The nanobody covered a mostly helical surface of its target, a MarR family transcriptional regulator from Lactobacillus. Its CDR3 loop reached among helices bearing tyrosines, aliphatic side chains and acidic groups, while CDR2 and part of the framework lay against the target's C-terminal helical region. All structures and binding outcomes described here came from computation, not from experiment.

Target sequence: MNLKKHESISELVNLASVRATYAYEQYDKLMGITQYESIILYELFTHPRLSQKELVYRSGIPKQSISKGIHNLAELGYLEISSADQDKRVKYCSLTESGLAYAREKEGEILAIEKKVIDKLGFDRAALACQILAEWSDLLSKEIANLKEKKQK

Starting nanobody: QVQLQESGGGLVQAGGSLRLSCAASGTLYDDEILGWYRQAPGKERELVASIVLGNVTNYADSVKGRFTISRDNAKNTVYLQMNSLKPEDTAVYYCAVGFLSLRMGGRYSQYWGQGTQVTVSS

Co-folded model of the target and the binder:
């Protein structure tokens, strides 16, 4: 089946995204952790304090799964929850001392790998790729939302 | 939960300048994409300027050389300095913060401000 030129571009972008996700999954398998645990650990290792909403927003993982992952890591003693100074309804997550050591063991090498990849691509090229993918995602989401609104009428 | 509040819009004569501000209710991280968008009457919203990786700036061709995006980490604030304004710059300007997750298949999530009106008279 032959695709038009612009359809081939969409397929290649999607394939690149799938291959990147697969590479991360292979890393997580090597480290003996689940994808969701890996993402929570990575985010809290690189950002010392995040709310549950921020974890959902940054990861795209469903709220219930984030809540379960937070609970499990807290039970293992790796994560603690604290209240914001100015708004007690906002709960923040951070790694404990043992959680920091565990995250360093599990996520330290992927951080180094990511830096190597960026260095080989070039900083400006990597930044441009991020901008283009963000714009692509925004435009795609907008057009799908327009279609959804049209079909509900 | 990051909330964004724009300010600094208003009415200005062509050739004039304005500085827009976008105050965030929480920390703005270097791995987030900070952006200004605009929507003119009868047109679709378009990206005007962005900061990627904390300090790499990008601009739409229509504003390059006239607009400057910047950030102040201490104030969790993003700015858009708009110089040499033209009537076609008239629009509602929106601040946005986004995150691109390659681990989740390139998923891109954004928070938006309420917008601030900029009107450039001829």
């Amino acid at each position: 089946m032959n695709l038009k030129k612009h359809e081939s571009i969409s397929e290649l972008v999607n394939l690149a995204s799938v291959r990147a996700t697969y590479a991360y999954e292979q890393y997580d398998k090597l480290m003996g952790i689940t994808q969701y645990e890996s993402i929570i650990l990575y985010e809290l290792f690189t950002h010392p304090r995040l709310s549950q909403k921020e974890l959902v927003y940054r990861s795209g993982i469903p709220k219930q799964s984030i809540s379960k992952g937070i609970h499990n890591l807290a039970e293992l003693g790796y994560l603690e929850i604290s209240s914001a100074d100015q708004d007690k309804r906002v709960k923040y997550c951070s790694l404990t001392e043992s959680g920091l050591a565990y995250a360093r063991e599990k996520e330290g090498e992927i951080l180094a790998i990511e830096k190597k990849v960026i260095d080989k691509l070039g900083f400006d090229r990597a930044a441009l790729a991020c901008q283009i993918l963000a714009e692509w995602s925004d435009l795609l989401s907008k057009e799908i939302a327009n279609l959804k609104e049209k079909k509900q009428k | 939960q990051v909330q964004l509040q724009e300010s600094g819009g208003g009415l200005v004569q062509a050739g004039g300048s304005l500085r827009l501000s976008c105050a965030a209710s929480g920390t703005l991280y270097d791995d987030e994409i900070l952006g200004w968008y605009r929507q003119a009457p009868g047109k679709e919203r378009e990206l005007v300027a962005s900061i990627v990786l904390g300090n790499v700036t990008n601009y739409a061709d229509s504003v390059k050389g006239r607009f400057t995006i910047s950030r102040d980490n201490a104030k969790n604030t993003v700015y858009l300095q708009m110089n040499s304004l033209k009537p076609e710059d008239t629009a509602v300007y929106y601040c946005a913060v986004g995150f691109l997750s390659l681990r989740m298949g390139g998923r891109y999530s954004q928070y938006w401000g309420q917008g601030t009106q900029v009107t450039v008279s001829s």

Residues are numbered sequentially along each chain, not by an antibody scheme. Each round mutated the working design, meaning the best binder predicted up to that point.

## Round 1: I33T/L53F

The I33T/L53F variant looked like a worse binder than the starting design in the prediction. Binder I33 had rested against target C130, whereas the smaller, polar threonine only grazed Q131. Binder F53 kept the leucine's contacts with target F123 and A127 and added A126 and C130, so broader packing at one position did not guarantee a better design.

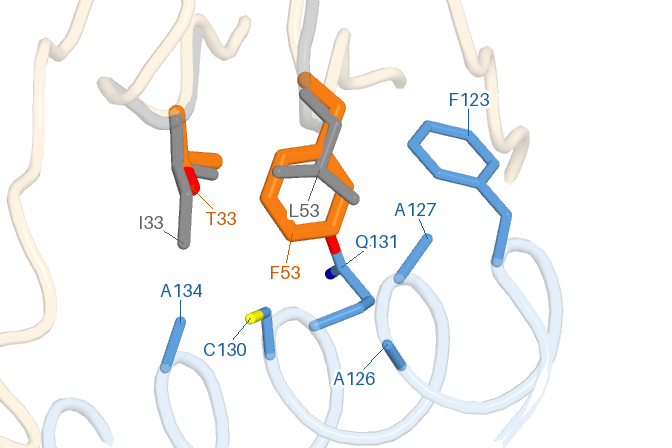
L53F and I33T near target F123, A127, C130 and Q131, with old side chains in gray, new ones in orange and target residues in blue. In every panel, a dashed line is a polar contact in that particular model; the text follows the consensus of the predictions, so the two can differ.

## Round 2: D31T/S101T/R103P

D31T/S101T/R103P likely made a far poorer binder, and the variant could not be placed reliably on the target. Binder R103 had formed salt bridges with target D28 and E107, and binder D31 another with target R58. Removing these charges and constraining the loop with proline could each have done harm.

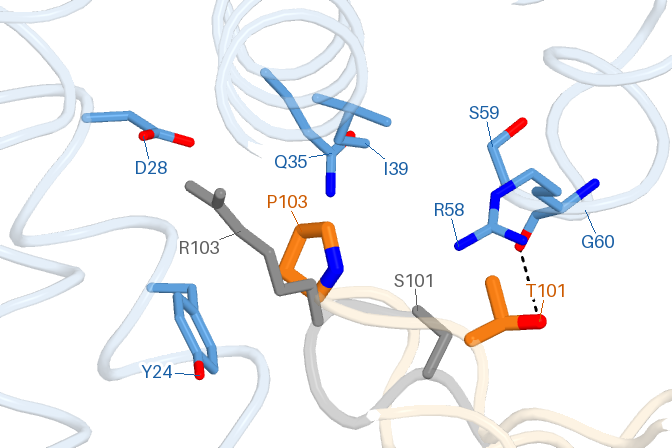
R103P and S101T with target Y24, D28, Q35, I39, R58 and S59.

## Round 3: S50L/Q110K

For S50L/Q110K, computed binding was stronger than for the working design. Both original residues had made only glancing contact. Binder L50 now packed against target Q131, and binder K110 formed a salt bridge with target D138. Either could have supplied the gain, and both were carried forward.

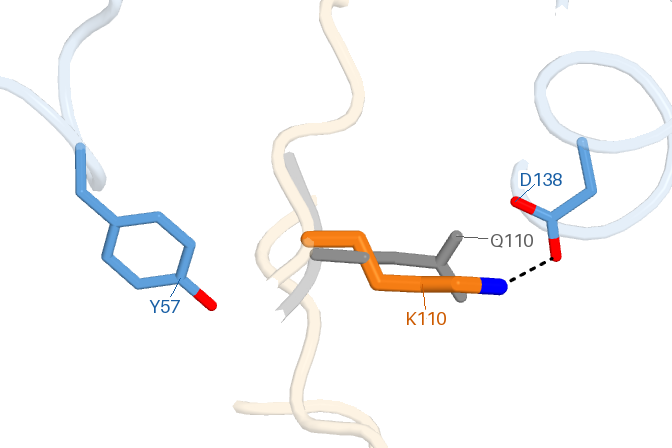
Q110K beside target Y57 and D138.

## Round 4: M104Q

The M104Q form was predicted to grip the target about as tightly as the working design. Methionine had lain against the hydrophobic target residues I39 and I61, while glutamine settled against S59. The position appeared to tolerate a polar side chain of similar length, but M104 stayed.

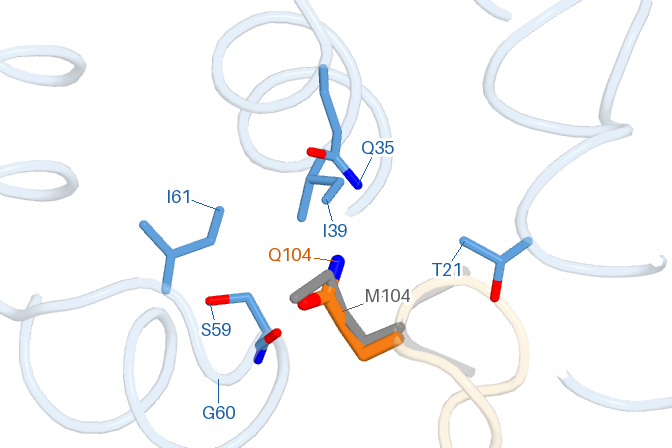
M104Q among target I39, S59, G60 and I61.

## Round 5: G98N

Between the working design and G98N, the better predicted binder was the working design. Glycine and asparagine alike only brushed target Y57, and the contacts gained elsewhere did not explain the decline. Glycine may have allowed a loop shape that a larger residue disfavored.

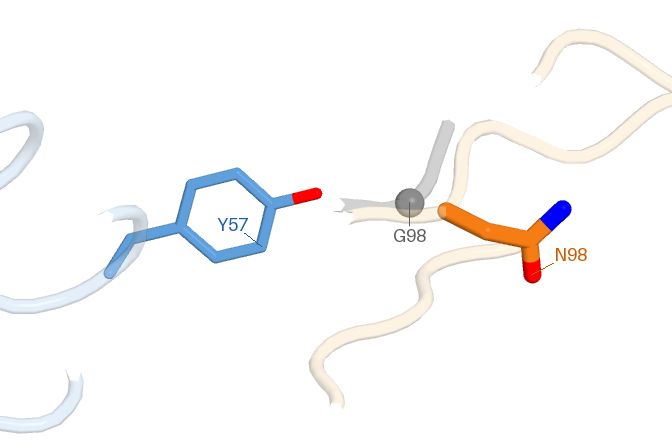
G98N next to target Y57.

## Round 6: V97L/R103N/M104R

With V97L/R103N/M104R, much predicted affinity was lost. Binder N103 still touched target Y24 but gave up the packing with I39, the hydrogen bond to S38 and the salt bridges to D28 and E107. Binder R104 kept target I39 but lost I61, while binder L97 preserved the backbone hydrogen bond to target Y57. The missing salt bridges were a plausible cause, though not an isolated one.

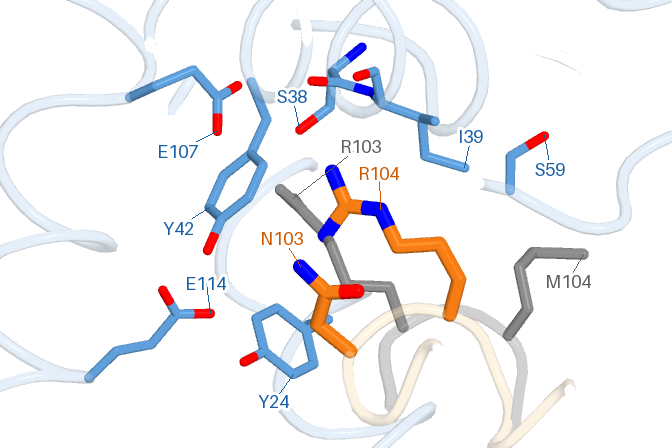
R103N and M104R with target Y24, S38, I39 and E107.

## Round 7: F99D/R103E

The F99D/R103E variant looked like a far worse binder, with no trustworthy placement in the model. Binder F99 had lain against target Y57 and R58, and binder R103 had paired with target D28 and E107. A glutamate facing those acids would probably be repelled, although the aspartate may also have contributed.

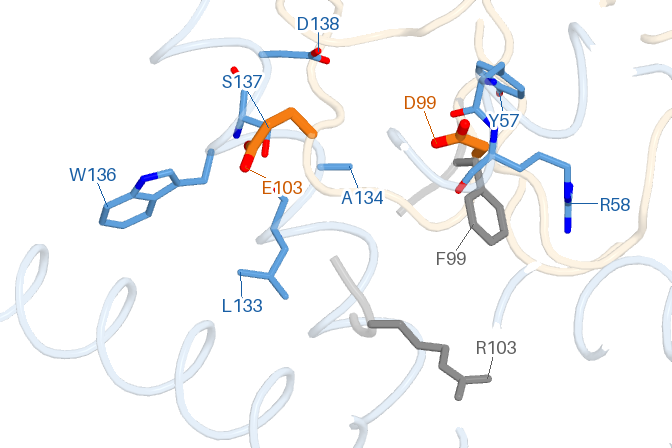
R103E and F99D laid onto the earlier design's pose, with target Y57, R58, L133, S137 and D138.

## Round 8: F99K

F99K likely gave a better binder, according to the prediction. Lysine kept the backbone hydrogen bond to target Y57 and the packing against target Y57 and R58, despite approaching that arginine's positive charge. Nearby, binder E32 traded its salt bridge with target R58 for a hydrogen bond to Y57, binder S101 bonded to the backbone of target S59, and binder M104 reached target G60. The benefit may have come from this resettling of the loops, even though some other contacts lapsed. K99 joined the working design.

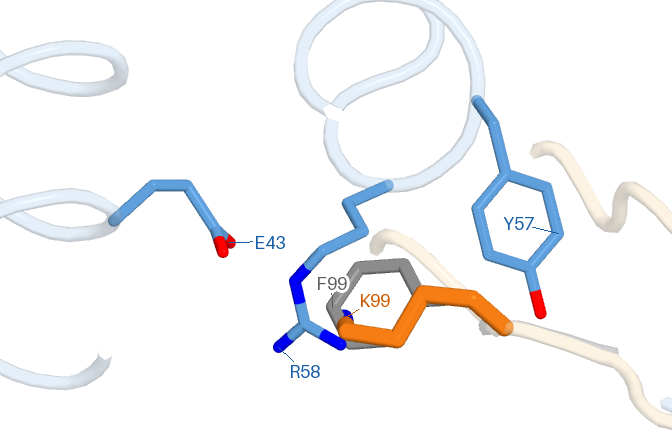
F99K near target E43, Y57 and R58.

## Round 9: N58R/S109N

The modelled binding of N58R/S109N was on par with that of the working design. Arginine at binder position 58 packed against and hydrogen-bonded to target Q131, just as asparagine had. Binder N109 added a hydrogen bond to the backbone of target Y57, but the pair brought no net benefit and was set aside.

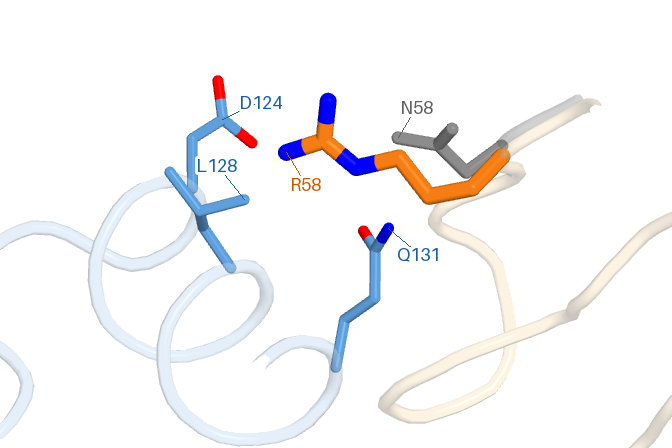
N58R with target D124, L128 and Q131.

## Round 10: L102I/Y108E/S109I

The L102I/Y108E/S109I form was expected to grip the target far less tightly. The ring of binder Y108 had covered target A134, S137 and D138. Glutamate offered only a hydrogen bond to S137 and put negative charge in the neighborhood of D138, making it a reasonable suspect. Binder I102 kept its backbone bond to target T21, and binder I109 lay against target V56 and Y57, but some CDR2 packing also disappeared.

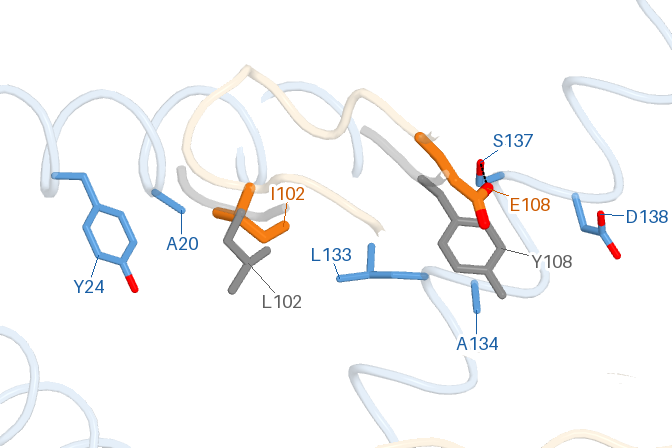
L102I and Y108E with target A20, Y24, A134, S137 and D138.

## Round 11: Y29F/L100Q

Of the working design and Y29F/L100Q, the prediction favored the working design. Binder F29 extended its contacts from target H47 to target L50 and R58, while binder Q100 kept target L133 but lost C130. Placing a polar amide on that hydrophobic patch may have outweighed the added packing.

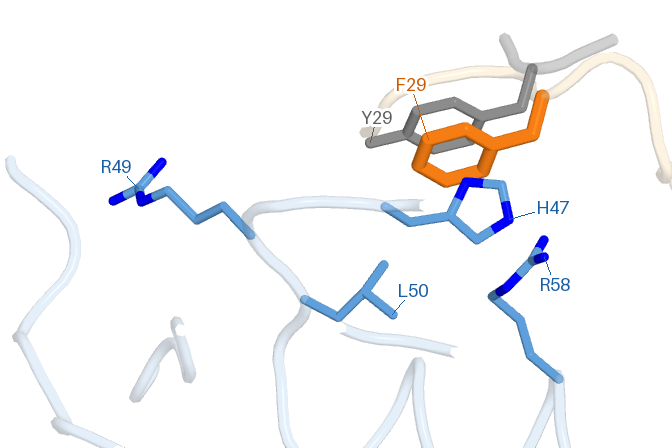
Y29F beside target H47, R49, L50 and R58.

## Round 12: L50S/L53G/N58R

As a result of L50S/L53G/N58R, predicted affinity was gained. Binder position 50 returned to serine and hydrogen-bonded to target Q131, while binder G53 largely withdrew from target F123 and A127. Binder R58 now stretched across target L128, Q131 and E135, forming a salt bridge with E135. That bridge had been absent in round 9, suggesting that the arginine's usefulness depended on its neighbors. All three mutations were kept.

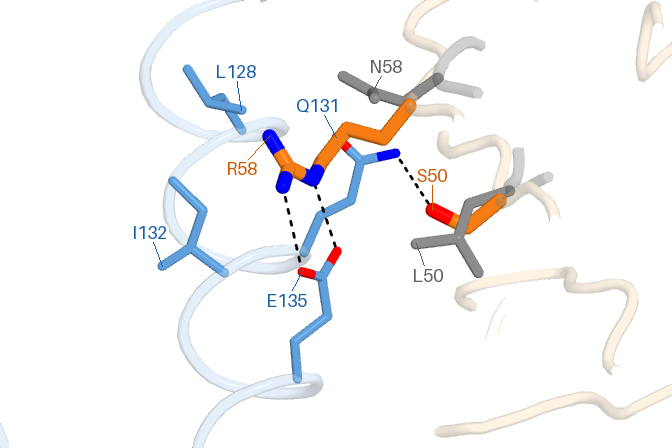
N58R and L50S against target L128, Q131, I132 and E135.

## Round 13: R103N

The R103N variant looked like a worse binder in the model. Asparagine retained the packing with target Y24 and I39 and the backbone hydrogen bond to Q35, but lost the links to D28, E107 and S38. Made alone, this mutation suggested that arginine's long reach and charged tip mattered beyond its packing.

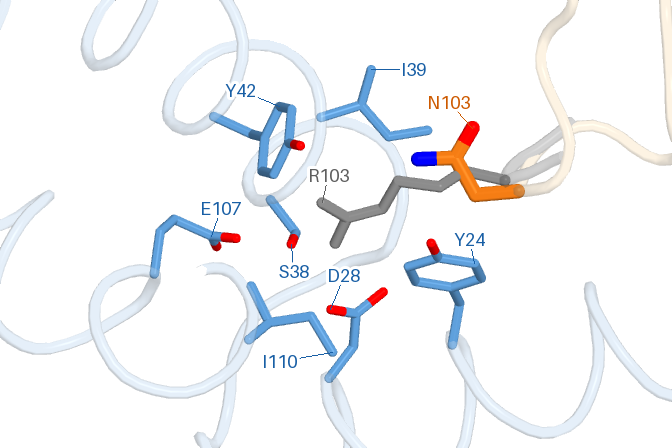
R103N among target Y24, D28, S38, I39 and E107.

## Round 14: V56A/L100R

V56A/L100R likely produced a poorer binder, as computed. Binder A56 kept a backbone hydrogen bond to target Q131 but lost valine's packing against F123, D124 and A127. Binder R100 gained hydrogen bonds to target S137 and the L133 backbone while leaving C130. The new polar contacts apparently did not repay the lost nonpolar ones.

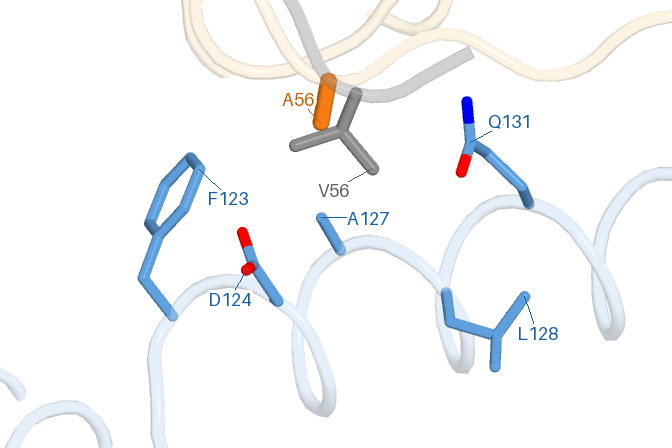
V56A near target F123, D124, A127 and Q131.

## Round 15: G98Q

For G98Q, predicted binding was far weaker than for the working design. Glutamine only skimmed target Y57 and A134, and binder Y108 lost its packing against A134. That small change hardly explained so large a decline. Together with round 5, it suggested that the loop needed glycine's small size or flexibility here.

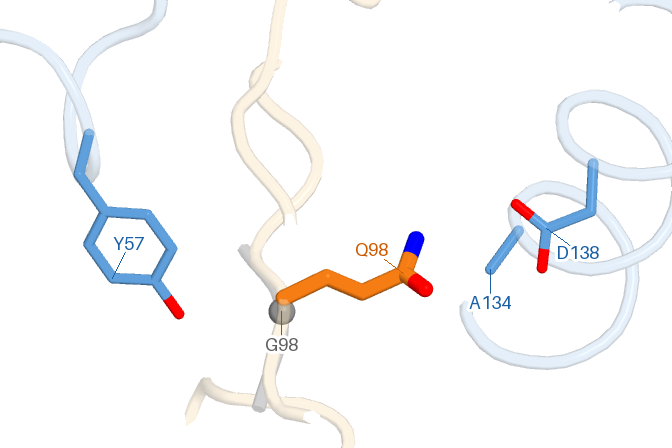
G98Q with target Y57, A134 and D138.

## Round 16: E32D

The E32D form was predicted to hold the target less tightly. Aspartate kept both the hydrogen bond to target Y57 and the salt bridge with target R58, and new contacts appeared elsewhere. The contacts therefore left the result unexplained, although the shorter side chain may have met its partners with poorer geometry.

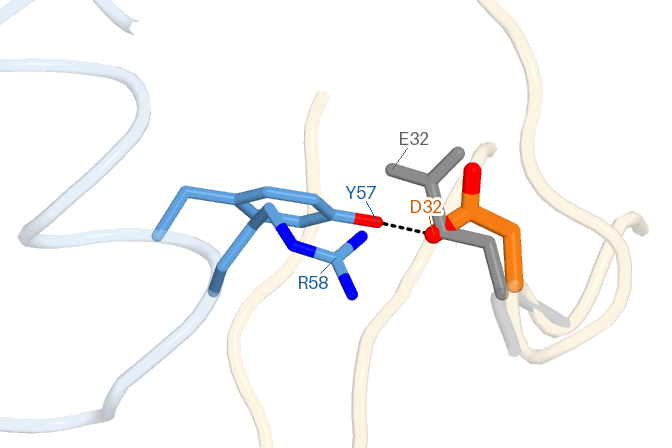
E32D beside target Y57 and R58.

## Round 17: L100I/R107S/S109R

Between the working design and L100I/R107S/S109R, neither emerged as the better predicted binder. Binder I100 stayed hydrophobic, touching target L133 and A134 in place of C130 and L133. Binder S107 lost arginine's hydrogen bond and packing at target G60, but binder R109 reached G60 while keeping Y57, perhaps in compensation. The mutations were not adopted.

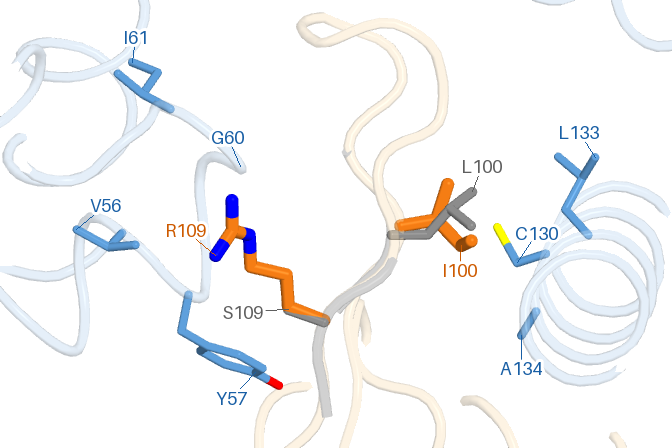
L100I and S109R with target Y57, G60, C130, L133 and A134.

## The resulting design and its lessons

The best design overall was the one from round 12, predicted to bind far better than the start and modelled with a confident interface. It carried L53G/N58R/F99K/Q110K, since position 50 had reverted to serine.

Final nanobody: QVQLQESGGGLVQAGGSLRLSCAASGTLYDDEILGWYRQAPGKERELVASIVGGNVTRYADSVKGRFTISRDNAKNTVYLQMNSLKPEDTAVYYCAVGKLSLRMGGRYSKYWGQGTQVTVSS

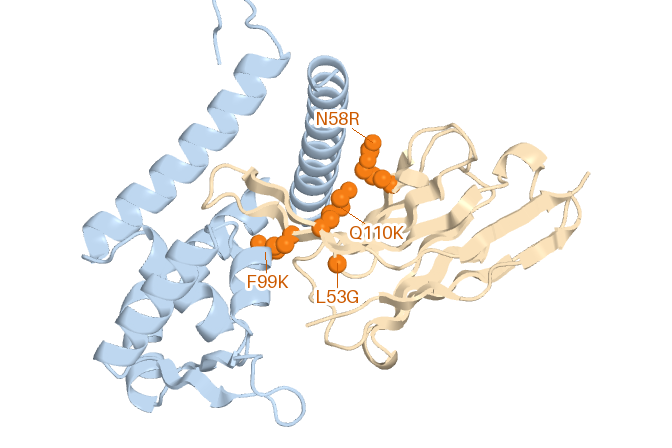
The whole final complex, with the target in pale blue, the binder in pale orange and side chains that differ from the start as orange spheres.

The predictions favored a binder that met the target's acidic groups with long, positive side chains. The clearest case was binder R103, which paired with target D28 and E107, and every variant replacing it fared worse. Binder K110 opposite target D138 and binder R58 opposite target E135 fitted the same pattern, though neither was tested alone. Around target Y57 and R58, lysine was preferred to phenylalanine at binder position 99, and glutamate to aspartate at position 32.

Along the target's C-terminal helical region, the favored designs kept hydrophobic or aromatic side chains at binder I33, V56, L100 and Y108, although that evidence came from combined mutations. Binder positions 104, 107 and 109 appeared more forgiving. The changes to avoid, on these predictions, were removing or reversing the charge at binder position 103, making those packing residues smaller or polar, and putting a larger residue in place of binder G98.